The surface covered by the binder, on a nucleotidyltransferase family protein from the PVC group, comprised a short helix, neighbouring strands and their adjoining loops. It offered both hydrophobic side chains and backbone groups available for hydrogen bonding. The binder was a 64-residue miniprotein with two helices.

Target sequence: MTETELLVDCLCRLETAGIDYMLVGSMAGNYWGVPRSTHNIDFVIEYDETQVDAIVEAFQDDFFIQQISVAPGLRPPRQFNALDNRSALKVDFFRIAGDEYEFERFGRRKRITLFDQPAWIATAEDVLLQKLRWHTISPTDRQ

Starting binder sequence: SLEEFLRALQRQYERGPQILQALRDADDEDESDEERRERARRFERNMYDQIGQAIRNYEAAAAQ

All structures and binding outcomes described here were computational estimates, and none was measured. A script chose the substitutions, and each variant was compared with the parent sequence, meaning the best design up to that point.

## Variant 1: L23E

Leu23, in the binder's first helix, lay at the fringe of target Asn85, Arg86 and Ala88. With L23E, predicted affinity decreased sharply. The variant could not be placed reliably on the target. Although the leucine made little contact, a charged replacement may have been costly to shield from water, or may have disturbed the binder's own packing.

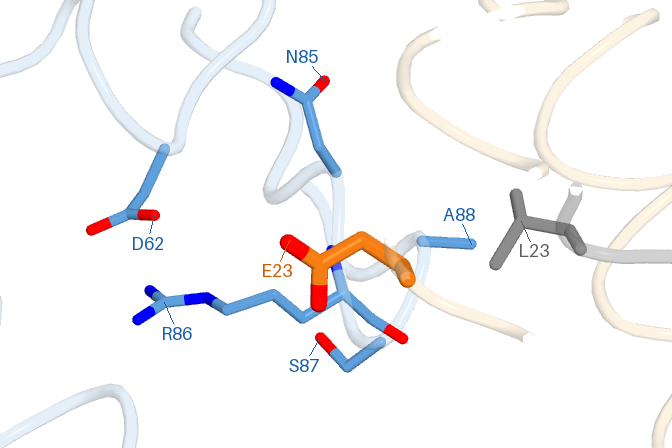
L23E overlaid on the parent pose, with the old side chain gray, the new one orange, and target residues, including Asn85, Arg86 and Ala88, blue. Each close-up shows one of several predicted models, with close polar atoms joined by dashes; a bond that most other predictions lack is treated as absent in the text.

## Variant 2: R42Q/A54R

R42Q/A54R altered the second helix, where Arg42 hydrogen-bonded to the backbone of target Ser87 and Ala88 and rested against Leu89, while binder Ala54 grazed target Ile68. The pair came out far behind in the prediction, with no dependable binding mode. Glutamine may have been too short to replace arginine, although added bulk at position 54 could also have contributed.

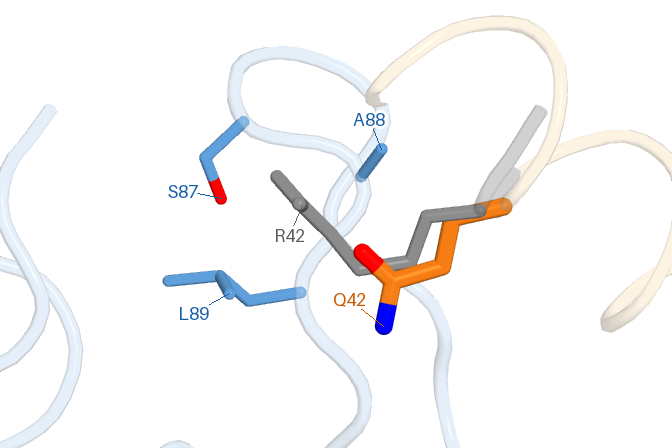
R42Q overlaid on the parent pose beside target Ser87, Ala88 and Leu89.

## Variant 3: R42W/Q50D

R42W/Q50D replaced the same arginine together with Gln50, which lay against target Phe64 and hydrogen-bonded to its backbone, as well as to the backbone and side chain of Asn81. Computed binding went down steeply. No convincing complex emerged, plausibly because neither a bulky tryptophan nor a short aspartate, which cannot donate side-chain hydrogen bonds, could reproduce these polar attachments.

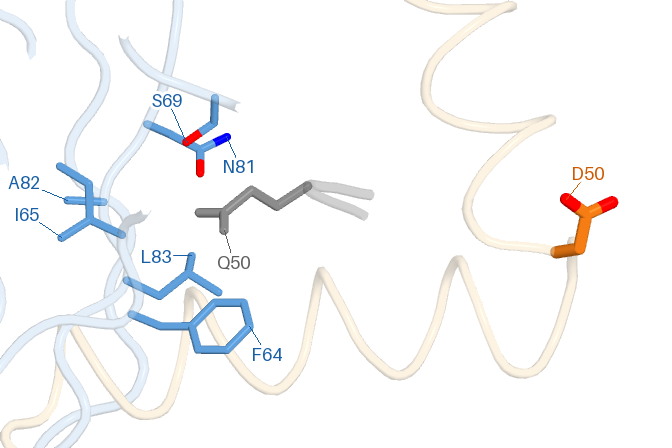
Q50D superimposed on the parent pose near target Phe64, Ser69 and Asn81.

## Variant 4: R42L/F43R

In R42L/F43R, Arg42 was exchanged along with Phe43, whose ring sat among target Phe64, Leu83 and Ala88. The variant ranked worse, and its placement was uncertain. Leucine has no side-chain donor for the target backbone, and arginine probably suited the hydrophobic patch poorly.

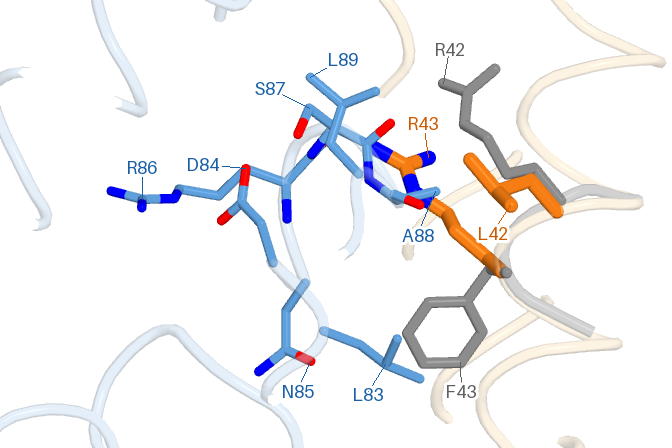
R42L/F43R overlaid on the parent pose along the target segment from Leu83 to Leu89.

## Variant 5: Q12E/F43A

Binder Gln12 contacted target Gln66 and Ile68, with a backbone hydrogen bond to Gln66. Q12E/F43A made it acidic and also removed the Phe43 ring. By the model, this variant was much less likely to bind. No trustworthy pose was obtained; lost hydrophobic burial was a reasonable explanation, but could not be separated from the new charge.

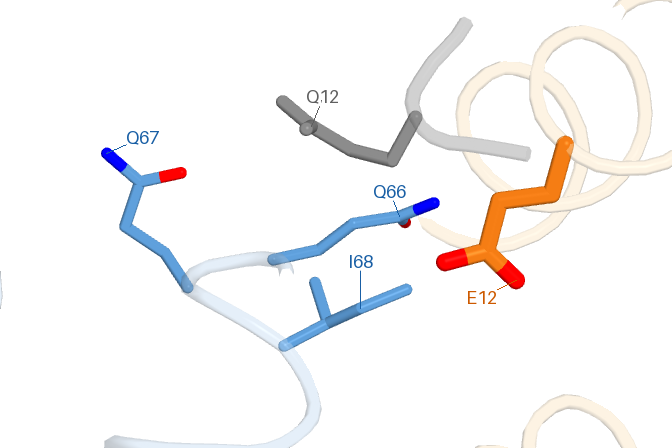
Q12E superimposed on the parent pose beside target Gln66, Gln67 and Ile68.

## Variant 6: Q12H

Q12H changed only the glutamine facing target Gln66 and Ile68. Predicted affinity increased, and the variant became the parent sequence. His12 lacked the backbone hydrogen bond but touched target Phe64 and Ile65 as well as Gln66 and Ile68. Elsewhere, binder Leu23 settled against target Ala88, while binder Gln50 lost its packing against target Phe64. The flat imidazole ring probably covered this loop more fully than a flexible amide had.

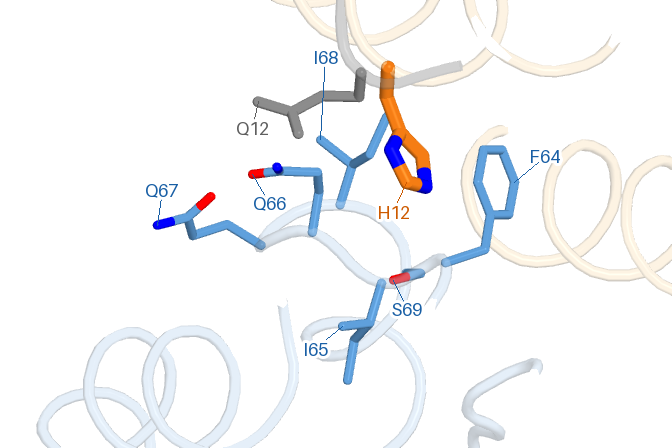
Q12H and the target segment from Phe64 to Ser69.

## Variant 7: A54N/I55V

A54N/I55V enlarged Ala54, which only brushed target Ile68 and Pro72, and trimmed Ile55, which had no persistent target contact. The variant came out behind in the prediction. Asn54 met target Ile68 and Ser69 and hydrogen-bonded to the latter, while target Ala88 gained packing from binder Arg42 and lost it from Leu23. The new bond may not have repaid the desolvation of asparagine, and both replacements tend to favor helices less.

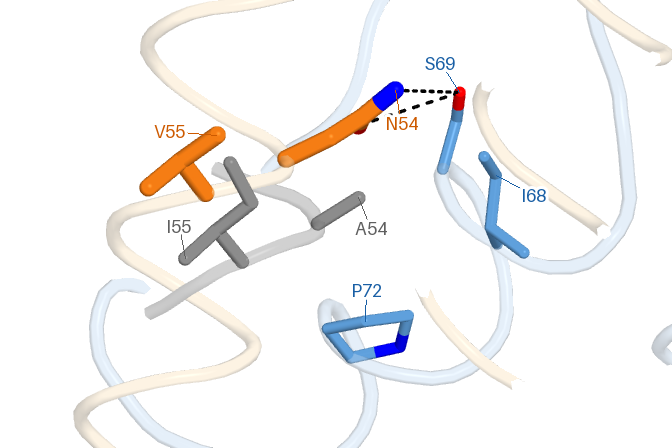
A54N/I55V with target Ile68, Ser69 and Pro72.

## Variant 8: N57D

Binder Asn57 rested on target Pro72, and N57D gave it a negative charge with little change in shape. The variant ranked far worse and had no well-defined pose. This single substitution suggested that the site preferred a neutral amide, which can donate hydrogen bonds and is easier to bury against proline.

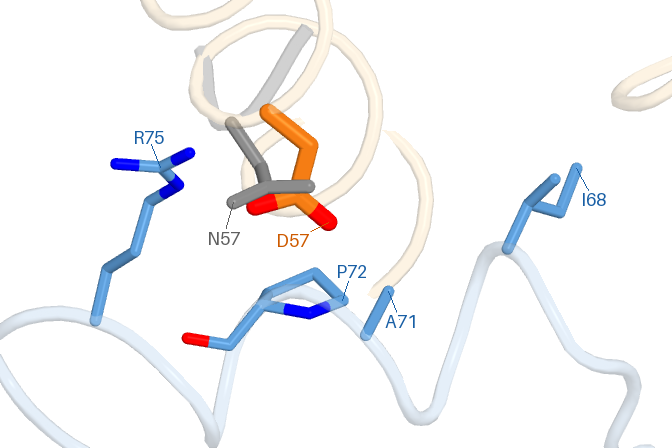
N57D overlaid on the parent pose near target Ala71, Pro72 and Arg75.

## Variant 9: R39Q

R39Q shortened and neutralized binder Arg39, which lay across target Ser87 and Ala88. A large decrease in predicted affinity followed. The model found no secure arrangement for the complex, and a long, positively charged side chain appeared to matter beside this loop.

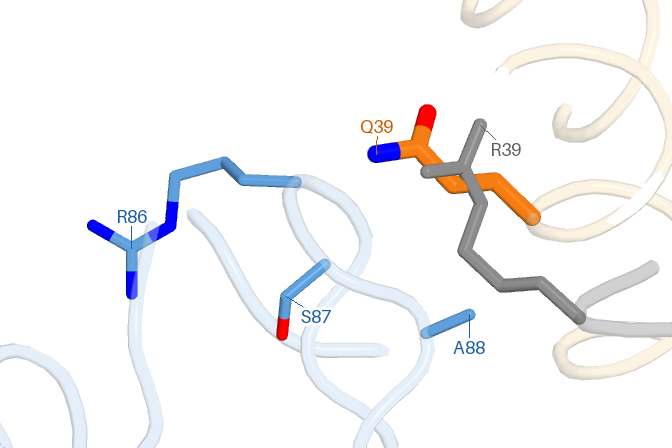
R39Q beside target Arg86, Ser87 and Ala88.

## Variant 10: F5Y/Q64A

F5Y/Q64A affected both ends of the binder: Phe5 contacted target Ile68, and the terminal Gln64 skimmed target Arg75. Computed binding went down. Tyr5 still reached target Ile68, Ala64 made no lasting contact, and binder Leu23 no longer packed against target Ala88. These modest differences did not reveal which substitution was responsible.

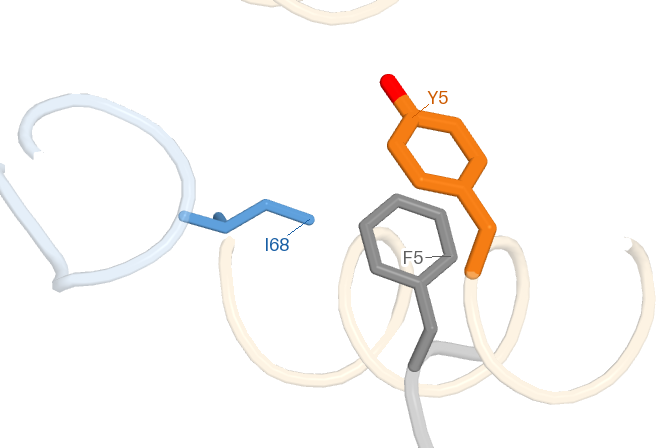
F5Y beside target Ile68.

## Variant 11: R39K/Y48L

R39K/Y48L exchanged the arginine over target Ser87 and Ala88 and replaced Tyr48, which had no consistent partner on the target. The variant came out ahead in the prediction, and both substitutions were carried forward. Lys39 preserved the arginine's contacts, Leu48 stayed off the interface, and binder Gln50 gained packing against target Phe64 and Ser69. Lysine presumably supplied the charge and reach that glutamine lacked, although the gain could equally have arisen indirectly from position 48.

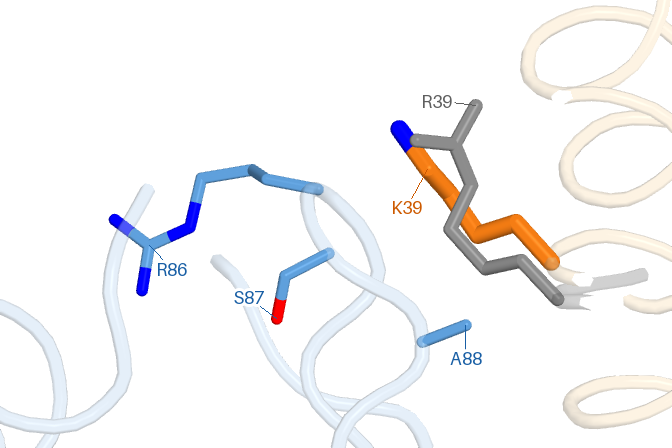
R39K with target Arg86, Ser87 and Ala88.

## Variant 12: S1D/A54N

In the new parent sequence, Ala54 sat against target Ile68, whereas Ser1 had no stable target contact. S1D/A54N ranked far worse. Asp1 remained unengaged, and Asn54 only glanced off target Ile68 and Ser69. Binder Gln50 lost both its packing and its hydrogen bond with target Phe64. Binder Lys39 gained a bond to the backbone of target Arg86 but ceded its packing on target Ala88 to binder Arg42. Asparagine may have displaced the helix, though an effect of Asp1 was not excluded.

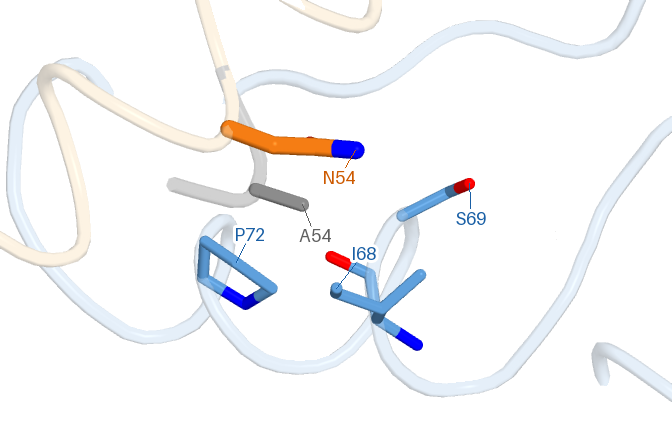
A54N beside target Ile68, Ser69 and Pro72.

## Variant 13: N46L/A54N

N46L/A54N replaced Asn46, which touched target Leu83, and the alanine against target Ile68. The model rated this combination much less likely to bind and gave no reliable structure. The result was consistent with the earlier Asn54 variants, so it said little about leucine at position 46 itself.

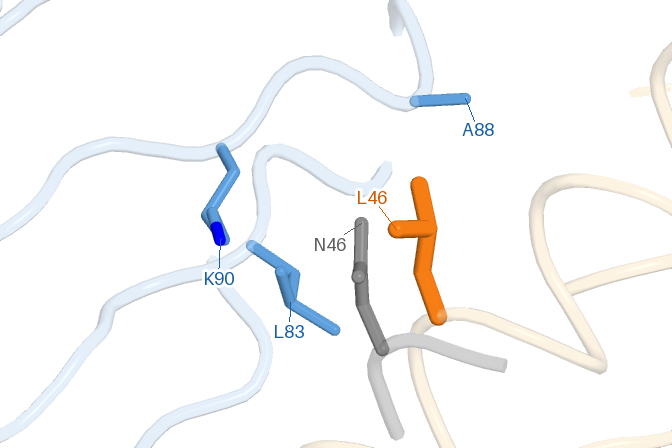
N46L near target Leu83, Ala88 and Lys90.

## Variant 14: A54N/N57D

A54N/N57D changed that alanine together with Asn57, which in this parent sequence both touched target Pro72 and hydrogen-bonded to target Arg75. Predicted affinity fell markedly, and the pose was unresolved. Aspartate might have been expected to pair with the arginine, but any such attraction apparently failed to offset the cost of the two substitutions.

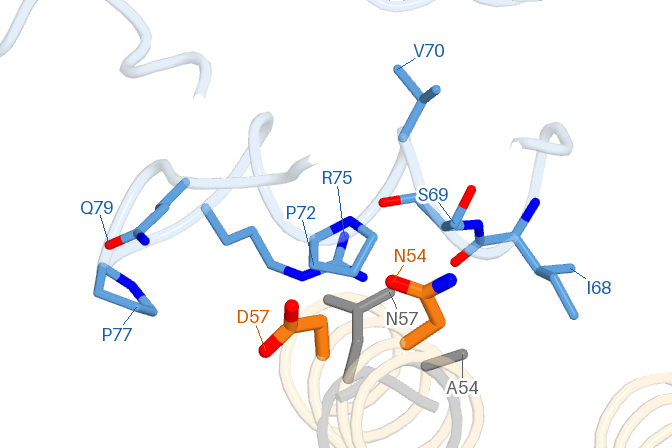
A54N/N57D overlaid on the parent pose near target Ile68, Pro72 and Arg75.

## Variant 15: P17Q/N46L

P17Q/N46L replaced a first-helix proline with no sustained target contact and the asparagine beside target Leu83. Computed binding went up substantially, and both substitutions entered the parent sequence. Gln17 stayed clear of the target, while Leu46 contacted target Leu83 and Lys90. Binder Ala8 and Ile51 now reached target Ile68 and Phe64, respectively, and binder Lys39 bonded to the backbone of target Arg86. Leucine probably suited its aliphatic neighbours, and removing proline may have regularized the helix, but neither effect was tested alone.

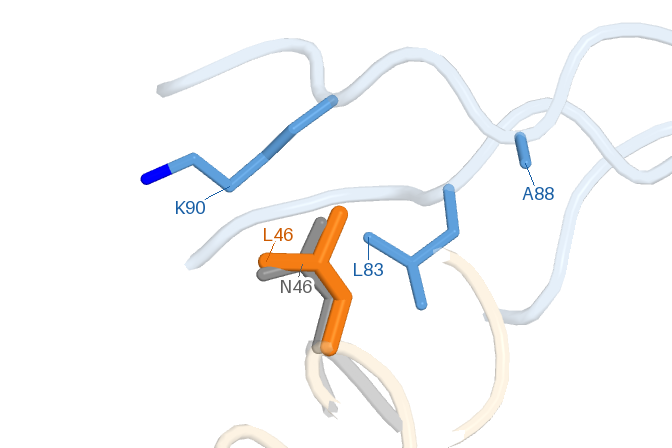
N46L with target Leu83, Ala88 and Lys90.

## Variant 16: F5L/Q50F

F5L/Q50F altered Phe5, on target Ile68, and Gln50, which hydrogen-bonded to target Phe64 and Asn81 and also touched Ser69. The variant fell far behind in the prediction and lacked a credible pose. A phenyl ring cannot make the glutamine's hydrogen bonds, which was a likely cause, although the smaller residue at position 5 may have added to the loss.

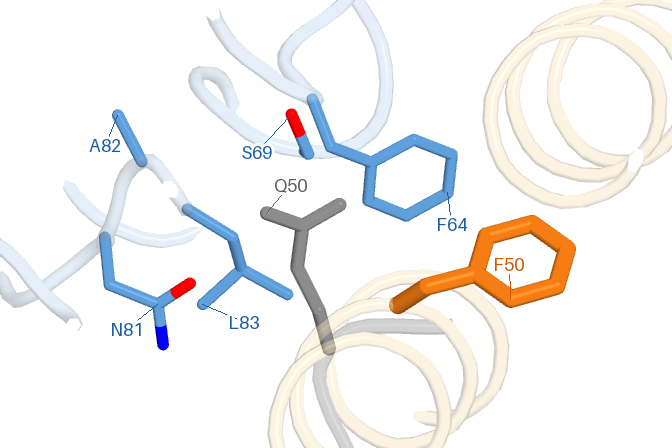
Q50F superimposed on the parent pose among target Phe64, Ser69 and Asn81.

## Variant 17: L46F

L46F put an aromatic ring in place of the leucine against target Leu83 and Lys90. Predicted affinity decreased greatly. Phe46 kept both neighbours, but binder Ala8 and Ile51 lost their contacts with target Ile68 and Phe64, and binder Gln53 lost a hydrogen bond to the backbone of target Gln79. The larger ring seemed to prevent the rest of the binder from seating closely.

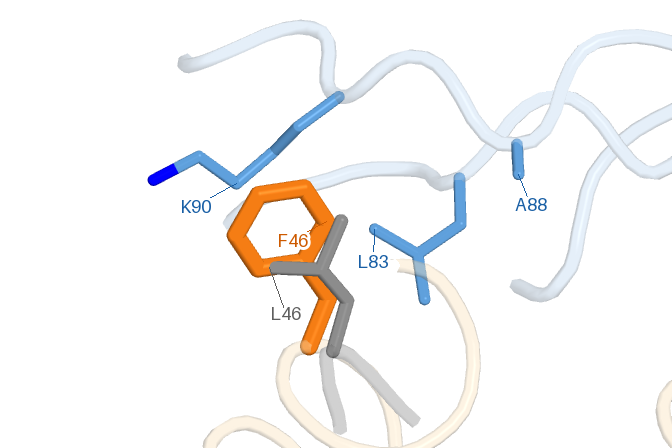
L46F beside target Leu83, Ala88 and Lys90.

## Variant 18: F43G/L46A

F43G/L46A cut back the side chains that together covered target Phe64, Leu83, Ala88 and Lys90. The variant ranked much worse and could not be positioned with confidence. It had probably lost much of its hydrophobic contact, and glycine may also have destabilized the helix.

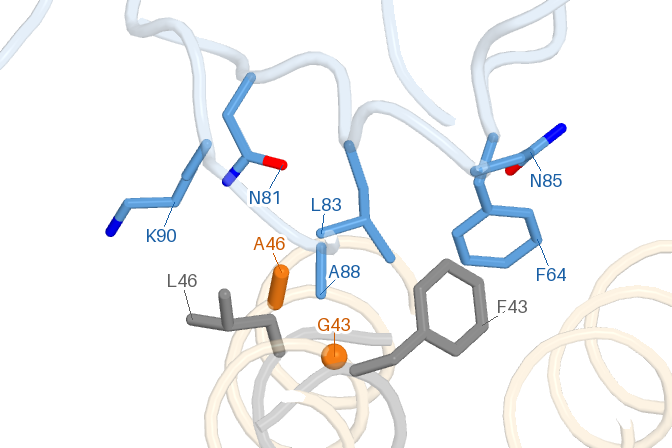
F43G/L46A with target Phe64, Leu83, Ala88 and Lys90.

## The resulting design and the target's preferences

The best design was variant 15, which carried Q12H/P17Q/R39K/N46L/Y48L. It ranked far better than the starting binder, and its interface was predicted with confidence.

Final binder sequence: SLEEFLRALQRHYERGQQILQALRDADDEDESDEERREKARRFERLMLDQIGQAIRNYEAAAAQ

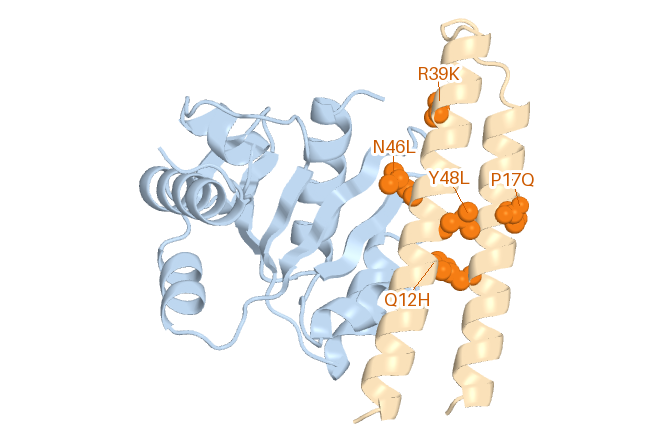
The whole final complex, with the target pale blue, the binder pale orange and side chains that differ from the start as orange spheres.

The predictions favored a closely fitted hydrophobic centre, with binder Phe43, Leu46, Met47 and Ile51 covering the patch around target Phe64 and Leu83. Size mattered, as leucine was strongly preferred to phenylalanine at position 46. Target Ile68 was surrounded by binder Phe5, Ala8, Leu9 and a small Ala54, while histidine served better than glutamine at position 12. The best design also had no proline in its first helix.

Around this centre, the predictions favored hydrogen-bond donors directed at the target backbone: long basic residues at binder positions 39 and 42 for target Arg86 to Ala88, and glutamine at position 50 for target Phe64 and Asn81. Neutral asparagine was preferred at position 57, beside target Pro72. The clearest substitutions to avoid were L23E, R39Q, L46F and N57D, each tested alone. Introducing Asn54 or replacing binder Arg42, Phe43 or Gln50 was also consistently disfavored, although that evidence came only from paired substitutions.